# Shaping a minibinder against the abh1 dioxygenase domain

A tryptophan on a helix marks this site on the Fe2OG dioxygenase domain of *Schizosaccharomyces pombe* tRNA demethylase abh1. Around it lie further aromatic rings, hydrophobic strands and an exposed strand edge. All structures and binding effects described here are computed, and none has been measured.

Target sequence: KAEAAIVNFYSPGDTLSAHIDESEEDLTLPLISLSMGLDCIYLIGTESRSEKPSALRLHSGDVVIMTGTSRKAFHAVPKIIPNSTPNYLLTGNKAWDGWISRKRVNFNVRQVR

Starting binder, 78 residues: MKKEFFEQTIDLYLEAAKKNPGFSLEELLALAEKKYLEQIYEQFPKELEKPDTQIEIDPDGNAWLNVKGKKKKIKLKN

Predicted complex (target, then binder):
């Protein structure tokens, strides 16, 4: 089986509007979303935009697995939380520490047919 | 042949678990992904500062750094 991944980078002030990942070929296959770096506020709803979404604060190391109905739910990231970088990401290298402390990194891994 | 990205991530998780007993699954995954990202940052620090930067890994195992639609091939190491 084949797998694909996309890694996205967000900074404080960036947002991700409510959406379903409509470009994916098969929504019945699981999507694994891995967070690293700055925290974010994550909204996950239902298949209906009119229903109130659930809100989570995602931290570095958090894993979201979207399967079944959750693959069809709208989701959004309205806020990236500044100054929330966990210590394990910092190495003492000033260039790396400066960059990673300004970013939320999201790894999205999925199967493709 | 190539390893799938997900399988490579699992391999890194297993290595991290050996070095860090007592860490949660989430912590071990984050450490594995940190190692990947450190390698990429080392290769492309200027590009990763640019807006609209994304990393794509296709089903054939090729990794690409995409900056505003302009792609550069990345060599990932475990």
């Amino acid at each position: 089986k084949a797998e694909a991944a996309i890694v996205n980078f967000y900074s404080p002030g960036d947002t991700l509007s409510a959406h379903i990942d409509e470009s994916e070929e098969d929504l019945t296959l699981p999507l694994i979303s891995l967070s690293m770096g700055l925290d974010c506020i994550y909204l996950i709803g239902t298949e209906s935009r009119s229903e109130k979404p659930s809100a989570l604060r995602l931290h570095s190391g958090d894993v979201v697995i979207m399967t079944g109905t959750s693959r069809k739910a709208f989701h959004a990231v309205p806020k990236i939380i500044p100054n929330s970088t966990p210590n394990y990401l910092l190495t003492g290298n000033k260039a790396w520490d400066g960059w990673i402390s300004r970013k939320r990194v999201n790894f999205n891994v999925r199967q493709v047919r | 042949m190539k390893k799938e990205f997900f399988e490579q991530t699992i391999d890194l998780y297993l290595e991290a678990a050996k070095k860090n007993p007592g860490f949660s699954l989430e912590e071990l995954l984050a450490l594995a992904e940190k190692k990947y990202l450190e390698q990429i940052y080392e290769q492309f620090p200027k590009e990763l500062e640019k807006p609209d930067t994304q990393i794509e890994i296709d089903p054939d195992g090729n990794a690409w750094l995409n900056v505003k639609g302009k792609k550069k091939k990345i060599k990932l190491k475990n």

The binder lays helix 2 across the site, with its Leu37, Glu38 and Tyr41 touching that tryptophan, target Trp96. Binder Ile55 and Ile57 pair backbone to backbone with target Val7 and Ala5. Each variant is made from, and compared with, the best design so far, called the incumbent.

## The aromatic patch and its surroundings

Under Phe5Asn, Leu31Phe and Tyr41Ile, predicted affinity barely moves, and the start remains the incumbent. Binder Ile41 still touches target Trp96 and Trp99 but cannot make the tyrosine's hydrogen bond to the target Ala95 backbone. The pose shifts, and binder Phe31 rests against target Tyr88 and Leu89, perhaps offsetting contacts lost nearby.

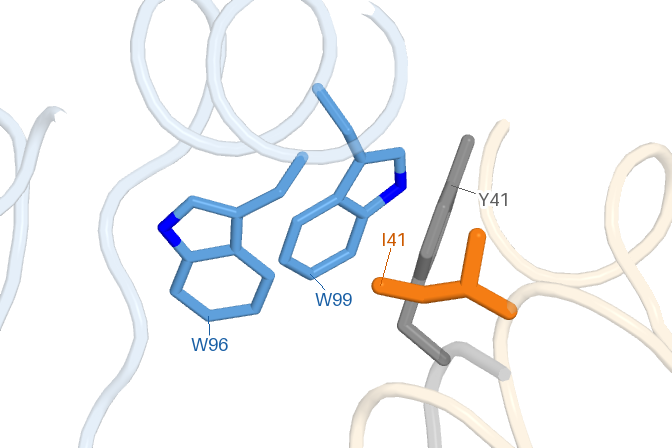
Tyr41Ile beside target Trp96 and Trp99, with the old binder overlaid on the new pose (old side chain gray, new orange, target blue). The close-ups each come from a single predicted structure, whose polar contacts are dashed; the text goes by what most predictions agree on, which may be fewer bonds.

Lys34Phe, Tyr41Val and Glu49Arg together make modelled binding far worse. No reliable pose emerges, so any explanation rests on the old contacts. Binder Lys34 and Tyr41 donate hydrogen bonds to the target backbone that their replacements cannot, and reversing the charge of binder Glu49 would break its salt bridge with target Arg102.

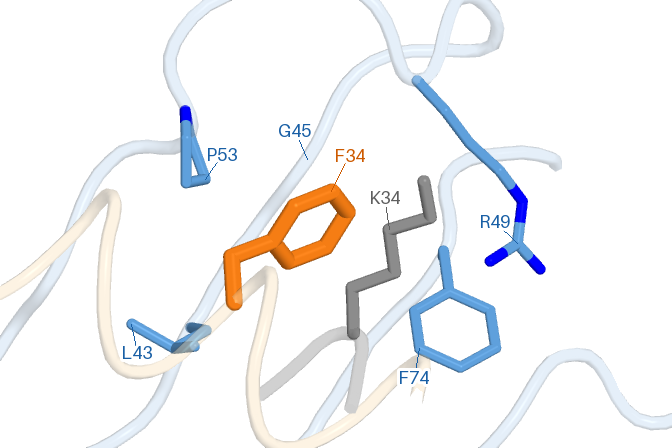
Lys34Phe, old binder overlaid on the new pose, with target Leu43, Arg49 and Phe74.

Predicted binding, given Phe6Lys and Thr53Phe, drops steeply. The binder can no longer be placed with confidence. In the incumbent, its Phe6 has no steady partner and its Thr53 only grazes target Phe9, so the contacts leave this loss unexplained.

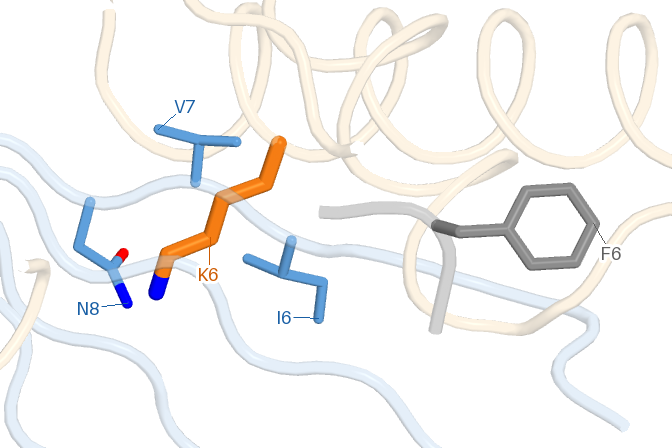
Phe6Lys, old binder overlaid on the new pose, with target Ile6, Val7 and Asn8.

Glu4Lys with Leu37Phe and Glu49Ile counts as a heavy loser for computed binding, and the pose is again uncertain. Binder Leu37 normally sits among target Phe9, Met36, Trp96 and Val105, where a rigid ring may not fit. Isoleucine also forfeits the salt bridge to target Arg102, so the blame cannot be assigned.

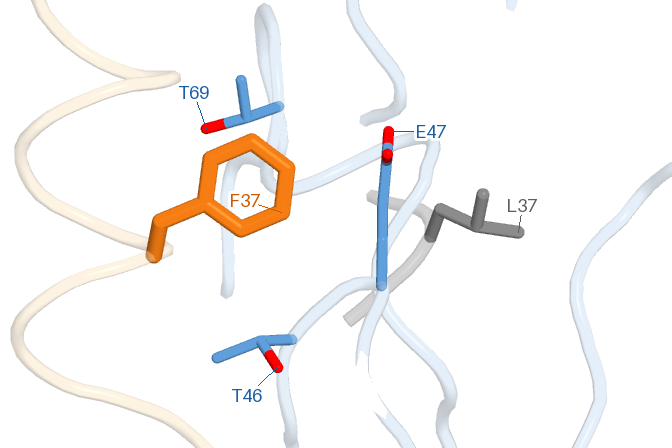
Leu37Phe, old binder overlaid on the new pose, with target Thr46, Glu47 and Thr69.

## Along the face of helix 2

Under Glu26Lys and Lys34Arg, predicted affinity moves sharply upward, and this variant becomes the incumbent. Binder Glu26 touches only target Gly61, whereas Lys26 adds target Ser60 and a salt bridge to Asp62. Binder Arg34 keeps the hydrogen bond to the target Tyr88 backbone and extends its packing from target Leu89 to Thr91 and Trp96. Complementary charge and arginine's broad guanidinium group may both contribute.

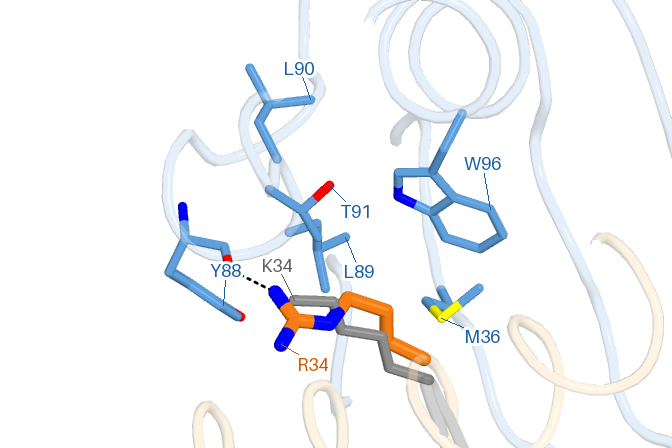
Lys34Arg with target Tyr88, Leu89, Thr91 and Trp96.

Phe6Leu and Arg34Leu make the design bind far worse in the model. Binder Leu34 packs against target Met36, Leu89 and Trp96 but gives up both charge and hydrogen bond, suggesting that hydrophobic contact alone is insufficient here. On helix 1, binder Leu6 keeps target Ile32 while exchanging Glu3 and Val109 for Ile65.

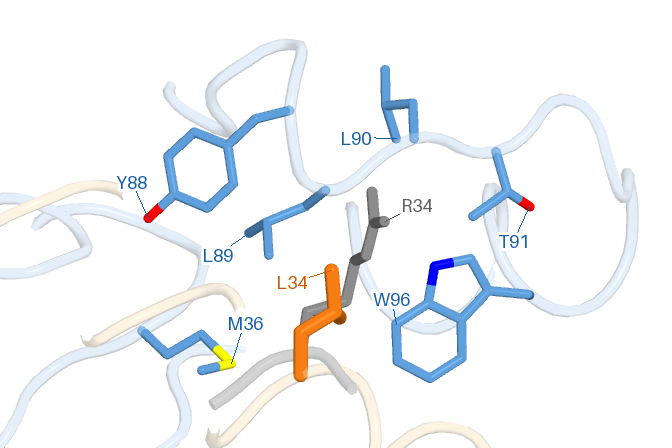
Arg34Leu with target Met36, Tyr88, Leu89 and Trp96.

Computed binding, given Ala30Lys, Glu33Gln and Glu38Gln, drops. Binder Lys30 loses the alanine's contact with target Ser60, binder Gln33 trades target Phe107 for Leu34, and binder Gln38 stays on target Trp96. A long side chain may be awkward at position 30, although all three substitutions also make the helix more positive.

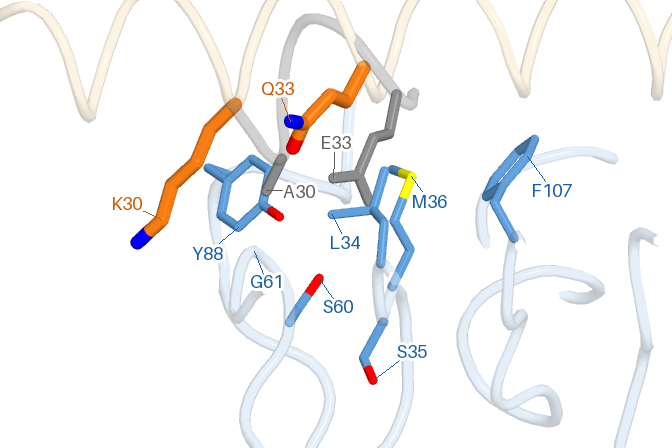
Glu33Gln and Ala30Lys with target Leu34, Met36, Ser60 and Tyr88.

Leu37Tyr with Gln54Trp loses heavily in predicted binding and yields no dependable pose. A second aromatic ring at binder position 37 supports the idea of limited room. However, tryptophan also replaces binder Gln54, which hydrogen-bonds to target Asn8 at the strand edge.

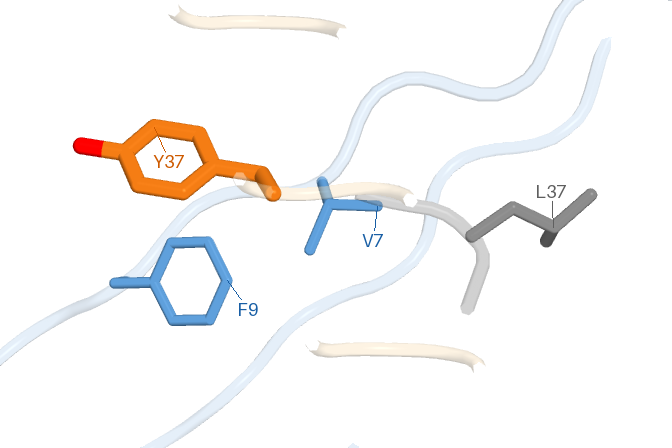
Leu37Tyr, old binder overlaid on the new pose, with target Val7 and Phe9.

Under Glu4Thr and Ala30Asp, modelled affinity is essentially unchanged, and the incumbent stays. Binder Thr4 replaces a like-charge approach to target Glu3 with a hydrogen bond. Binder Asp30 hydrogen-bonds to target Ser60, Tyr88 and the Gly61 backbone. These new bonds may merely repay the cost of stripping water from a carboxylate.

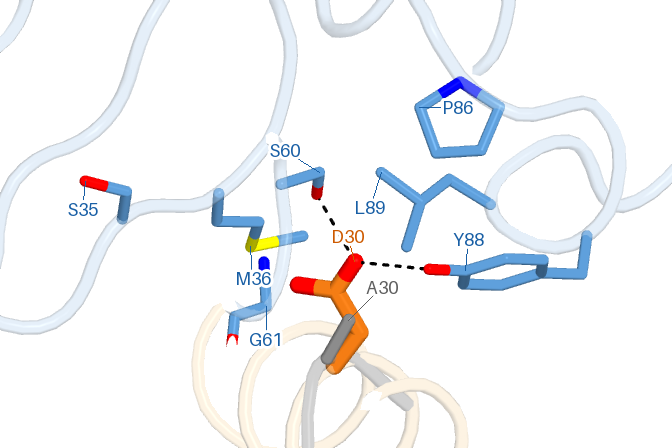
Ala30Asp with target Ser60, Gly61 and Tyr88.

Leu37Gln, Tyr41Phe and Gln54His make little difference to predicted binding and are not kept. Binder Gln37 retains the leucine's partners except target Val105, suggesting that size and flexibility matter more here than strict hydrophobicity. Binder Phe41 preserves the ring packing without the hydrogen bond, while His54 only brushes the target strand.

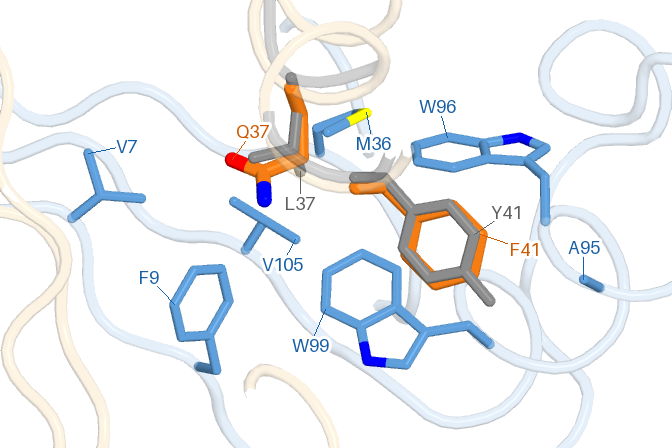
Leu37Gln and Tyr41Phe with target Phe9, Met36, Trp96 and Trp99.

Expected binding, given Glu38Tyr and Thr53Met, falls a long way. Yet binder Tyr38 keeps target Trp96 and adds a hydrogen bond to Asn93, and binder Met53 settles against target Phe9. These local contacts do not explain the fall, though the departure of binder Phe5 from target Leu34 and Phe107 may contribute.

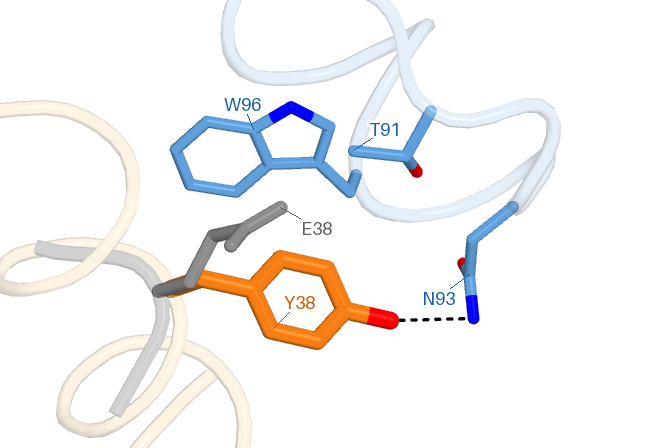
Glu38Tyr with target Thr91, Asn93 and Trp96.

## The hydrophobic sheet and the neighboring helices

Phe5Tyr with Glu27Leu and Glu33Met is a loser for modelled binding. Binder Leu27 keeps target Tyr88, and binder Met33 keeps target Met36 and Phe107. Binder Tyr5, however, loses the phenylalanine's hold on target Leu34, Phe107 and Val109, possibly because a hydroxyl suits that nonpolar surface poorly.

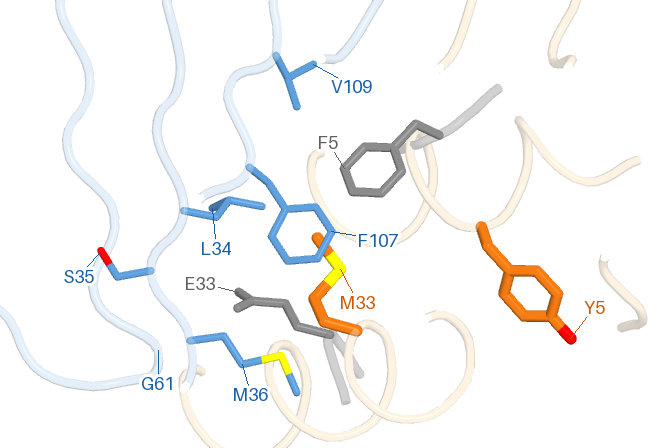
Glu33Met and Phe5Tyr with target Leu34, Met36, Phe107 and Val109.

Under Glu33Leu and Arg34Lys, predicted affinity moves upward, giving a new incumbent. Binder Leu33 adds target Leu34 to the glutamate's contacts with Met36 and Phe107, and removes a charge from this hydrophobic patch. Binder Lys34 loses target Thr91 and the hydrogen bond to Tyr88, so leucine is the likelier source of the gain, although it is not tested alone.

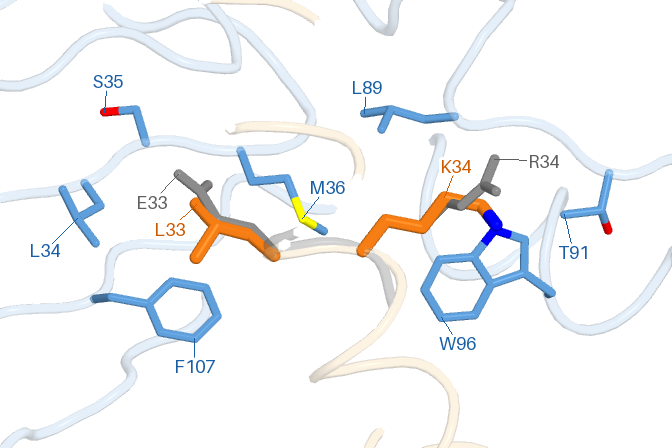
Arg34Lys and Glu33Leu with target Leu34, Met36, Trp96 and Phe107.

Thr9Ile, Lys34Arg and Glu38Leu make computed binding slightly better, and all three are carried forward. Binder Arg34 recovers target Thr91 and the bond to the Tyr88 backbone. Binder Leu38 lies against target Trp96, as the glutamate does, and binder Ile9 makes no lasting target contact. The restored arginine contacts are a plausible but unproven cause.

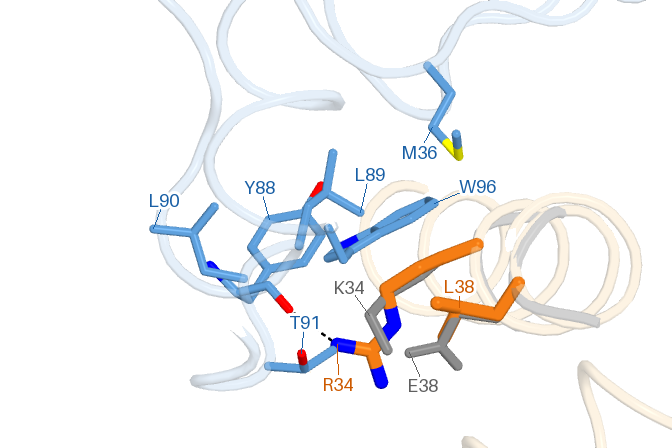
Lys34Arg and Glu38Leu with target Tyr88, Thr91 and Trp96.

## The serine–glycine rim and helix 1

Predicted binding, given Glu4Tyr, Leu29Tyr and Ala30Leu, drops. Binder Tyr4 meets target Ala2 and Glu3, and binder Tyr29 stays on target Gly61. Binder Leu30 loses target Ser60, while binder Lys26 loses its packing against target Gly61 and Asp62. Added bulk may push this end of helix 2 away.

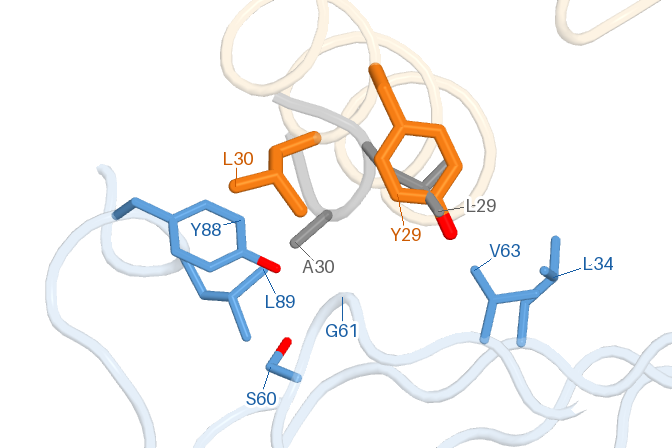
Ala30Leu and Leu29Tyr with target Ser60, Gly61 and Tyr88.

Phe6Lys with Ala16Leu and Tyr41Phe is about neutral for modelled binding and is not kept. Binder Lys6 exchanges packing against target Ile32 and Val109 for a salt bridge and a backbone hydrogen bond with Glu3, perhaps an even trade. Binder Leu16 has no steady target partner, and Phe41 again keeps the ring contacts, suggesting that the hydroxyl is dispensable.

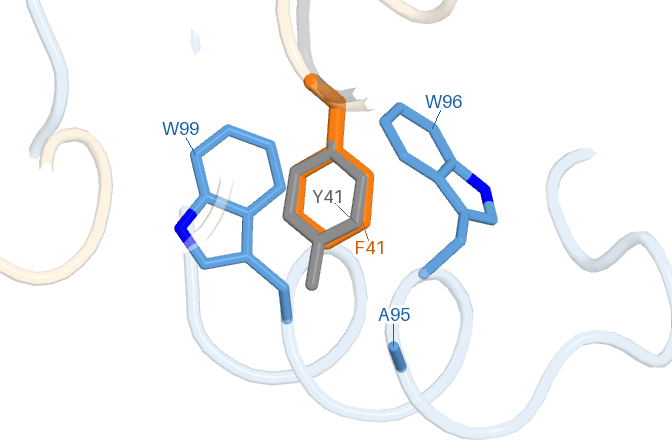
Tyr41Phe with target Ala95, Trp96 and Trp99.

Under Ala30Tyr, Arg34Trp and Tyr41Phe, computed affinity moves far downward. Binder Tyr30 leaves target Ser60 and Tyr88 for Leu34, Gly61 and Val63, gaining hydrogen bonds to the target backbone. Binder Trp34 shifts its hydrogen bond from target Tyr88 to Leu89 and loses Trp96. Since binder Phe41 appears in two neutral variants, the other two rings are the likelier causes.

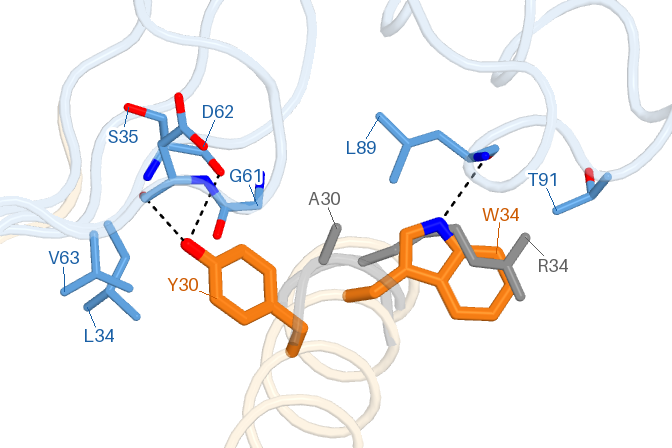
Arg34Trp and Ala30Tyr with target Gly61, Val63, Leu89 and Thr91.

Phe6Leu and Leu38Glu leave predicted binding about the same, and the incumbent stands. Binder Leu6 loses target Ile32 but keeps Val109 and gains a backbone hydrogen bond to Glu3, while binder Glu38 still touches target Trp96. This tolerance suggests that Arg34Leu drives the earlier loss alongside Phe6Leu, and that binder Leu38 adds little.

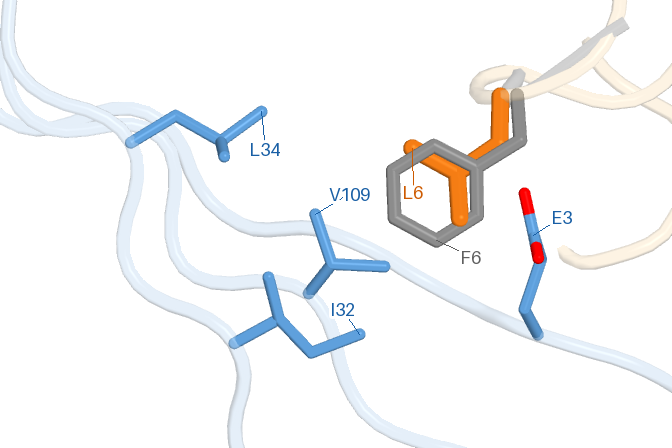
Phe6Leu with target Glu3, Ile32, Leu34 and Val109.

## The whole interface

The best design carries Thr9Ile, Glu26Lys, Glu33Leu, Lys34Arg and Glu38Leu. Its interface is modelled with confidence, and it is predicted to bind far better than the start.

Final sequence: MKKEFFEQIIDLYLEAAKKNPGFSLKELLALALRKYLLQIYEQFPKELEKPDTQIEIDPDGNAWLNVKGKKKKIKLKN

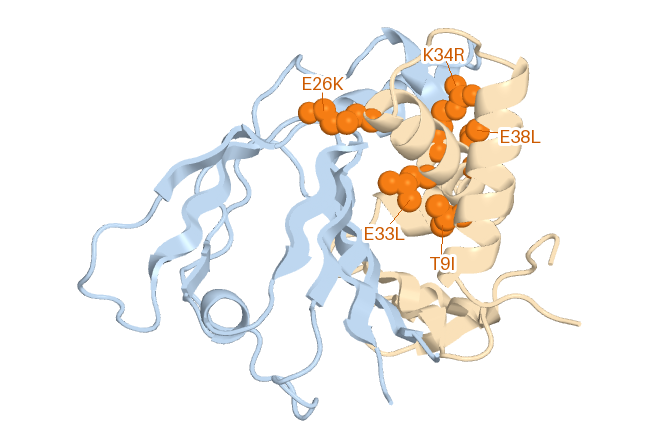
The final complex, target pale blue and binder pale orange, with side chains that differ from the start as orange spheres.

The predictions favor an interface carried by binder helix 2, though grouped substitutions make each preference an inference. Position 26 suits a positive charge facing target Asp62, and position 33 a leucine against target Leu34, Met36 and Phe107. Position 34 suits a long, positive side chain, preferably arginine, reaching the target Tyr88 backbone. Leucine at binder position 37 and tyrosine or phenylalanine at 41 cover the target's two tryptophans, with glutamine and isoleucine, respectively, tolerated. The best design also retains its Phe5 on the sheet, its strand pairing, and its Glu49 salt bridge to target Arg102.

The predictions disfavor long or bulky residues at binder position 30, hydrophobic replacements at 34 and aromatic rings at 37. At this site, matching size and charge appears to count for more than adding hydrogen bonds.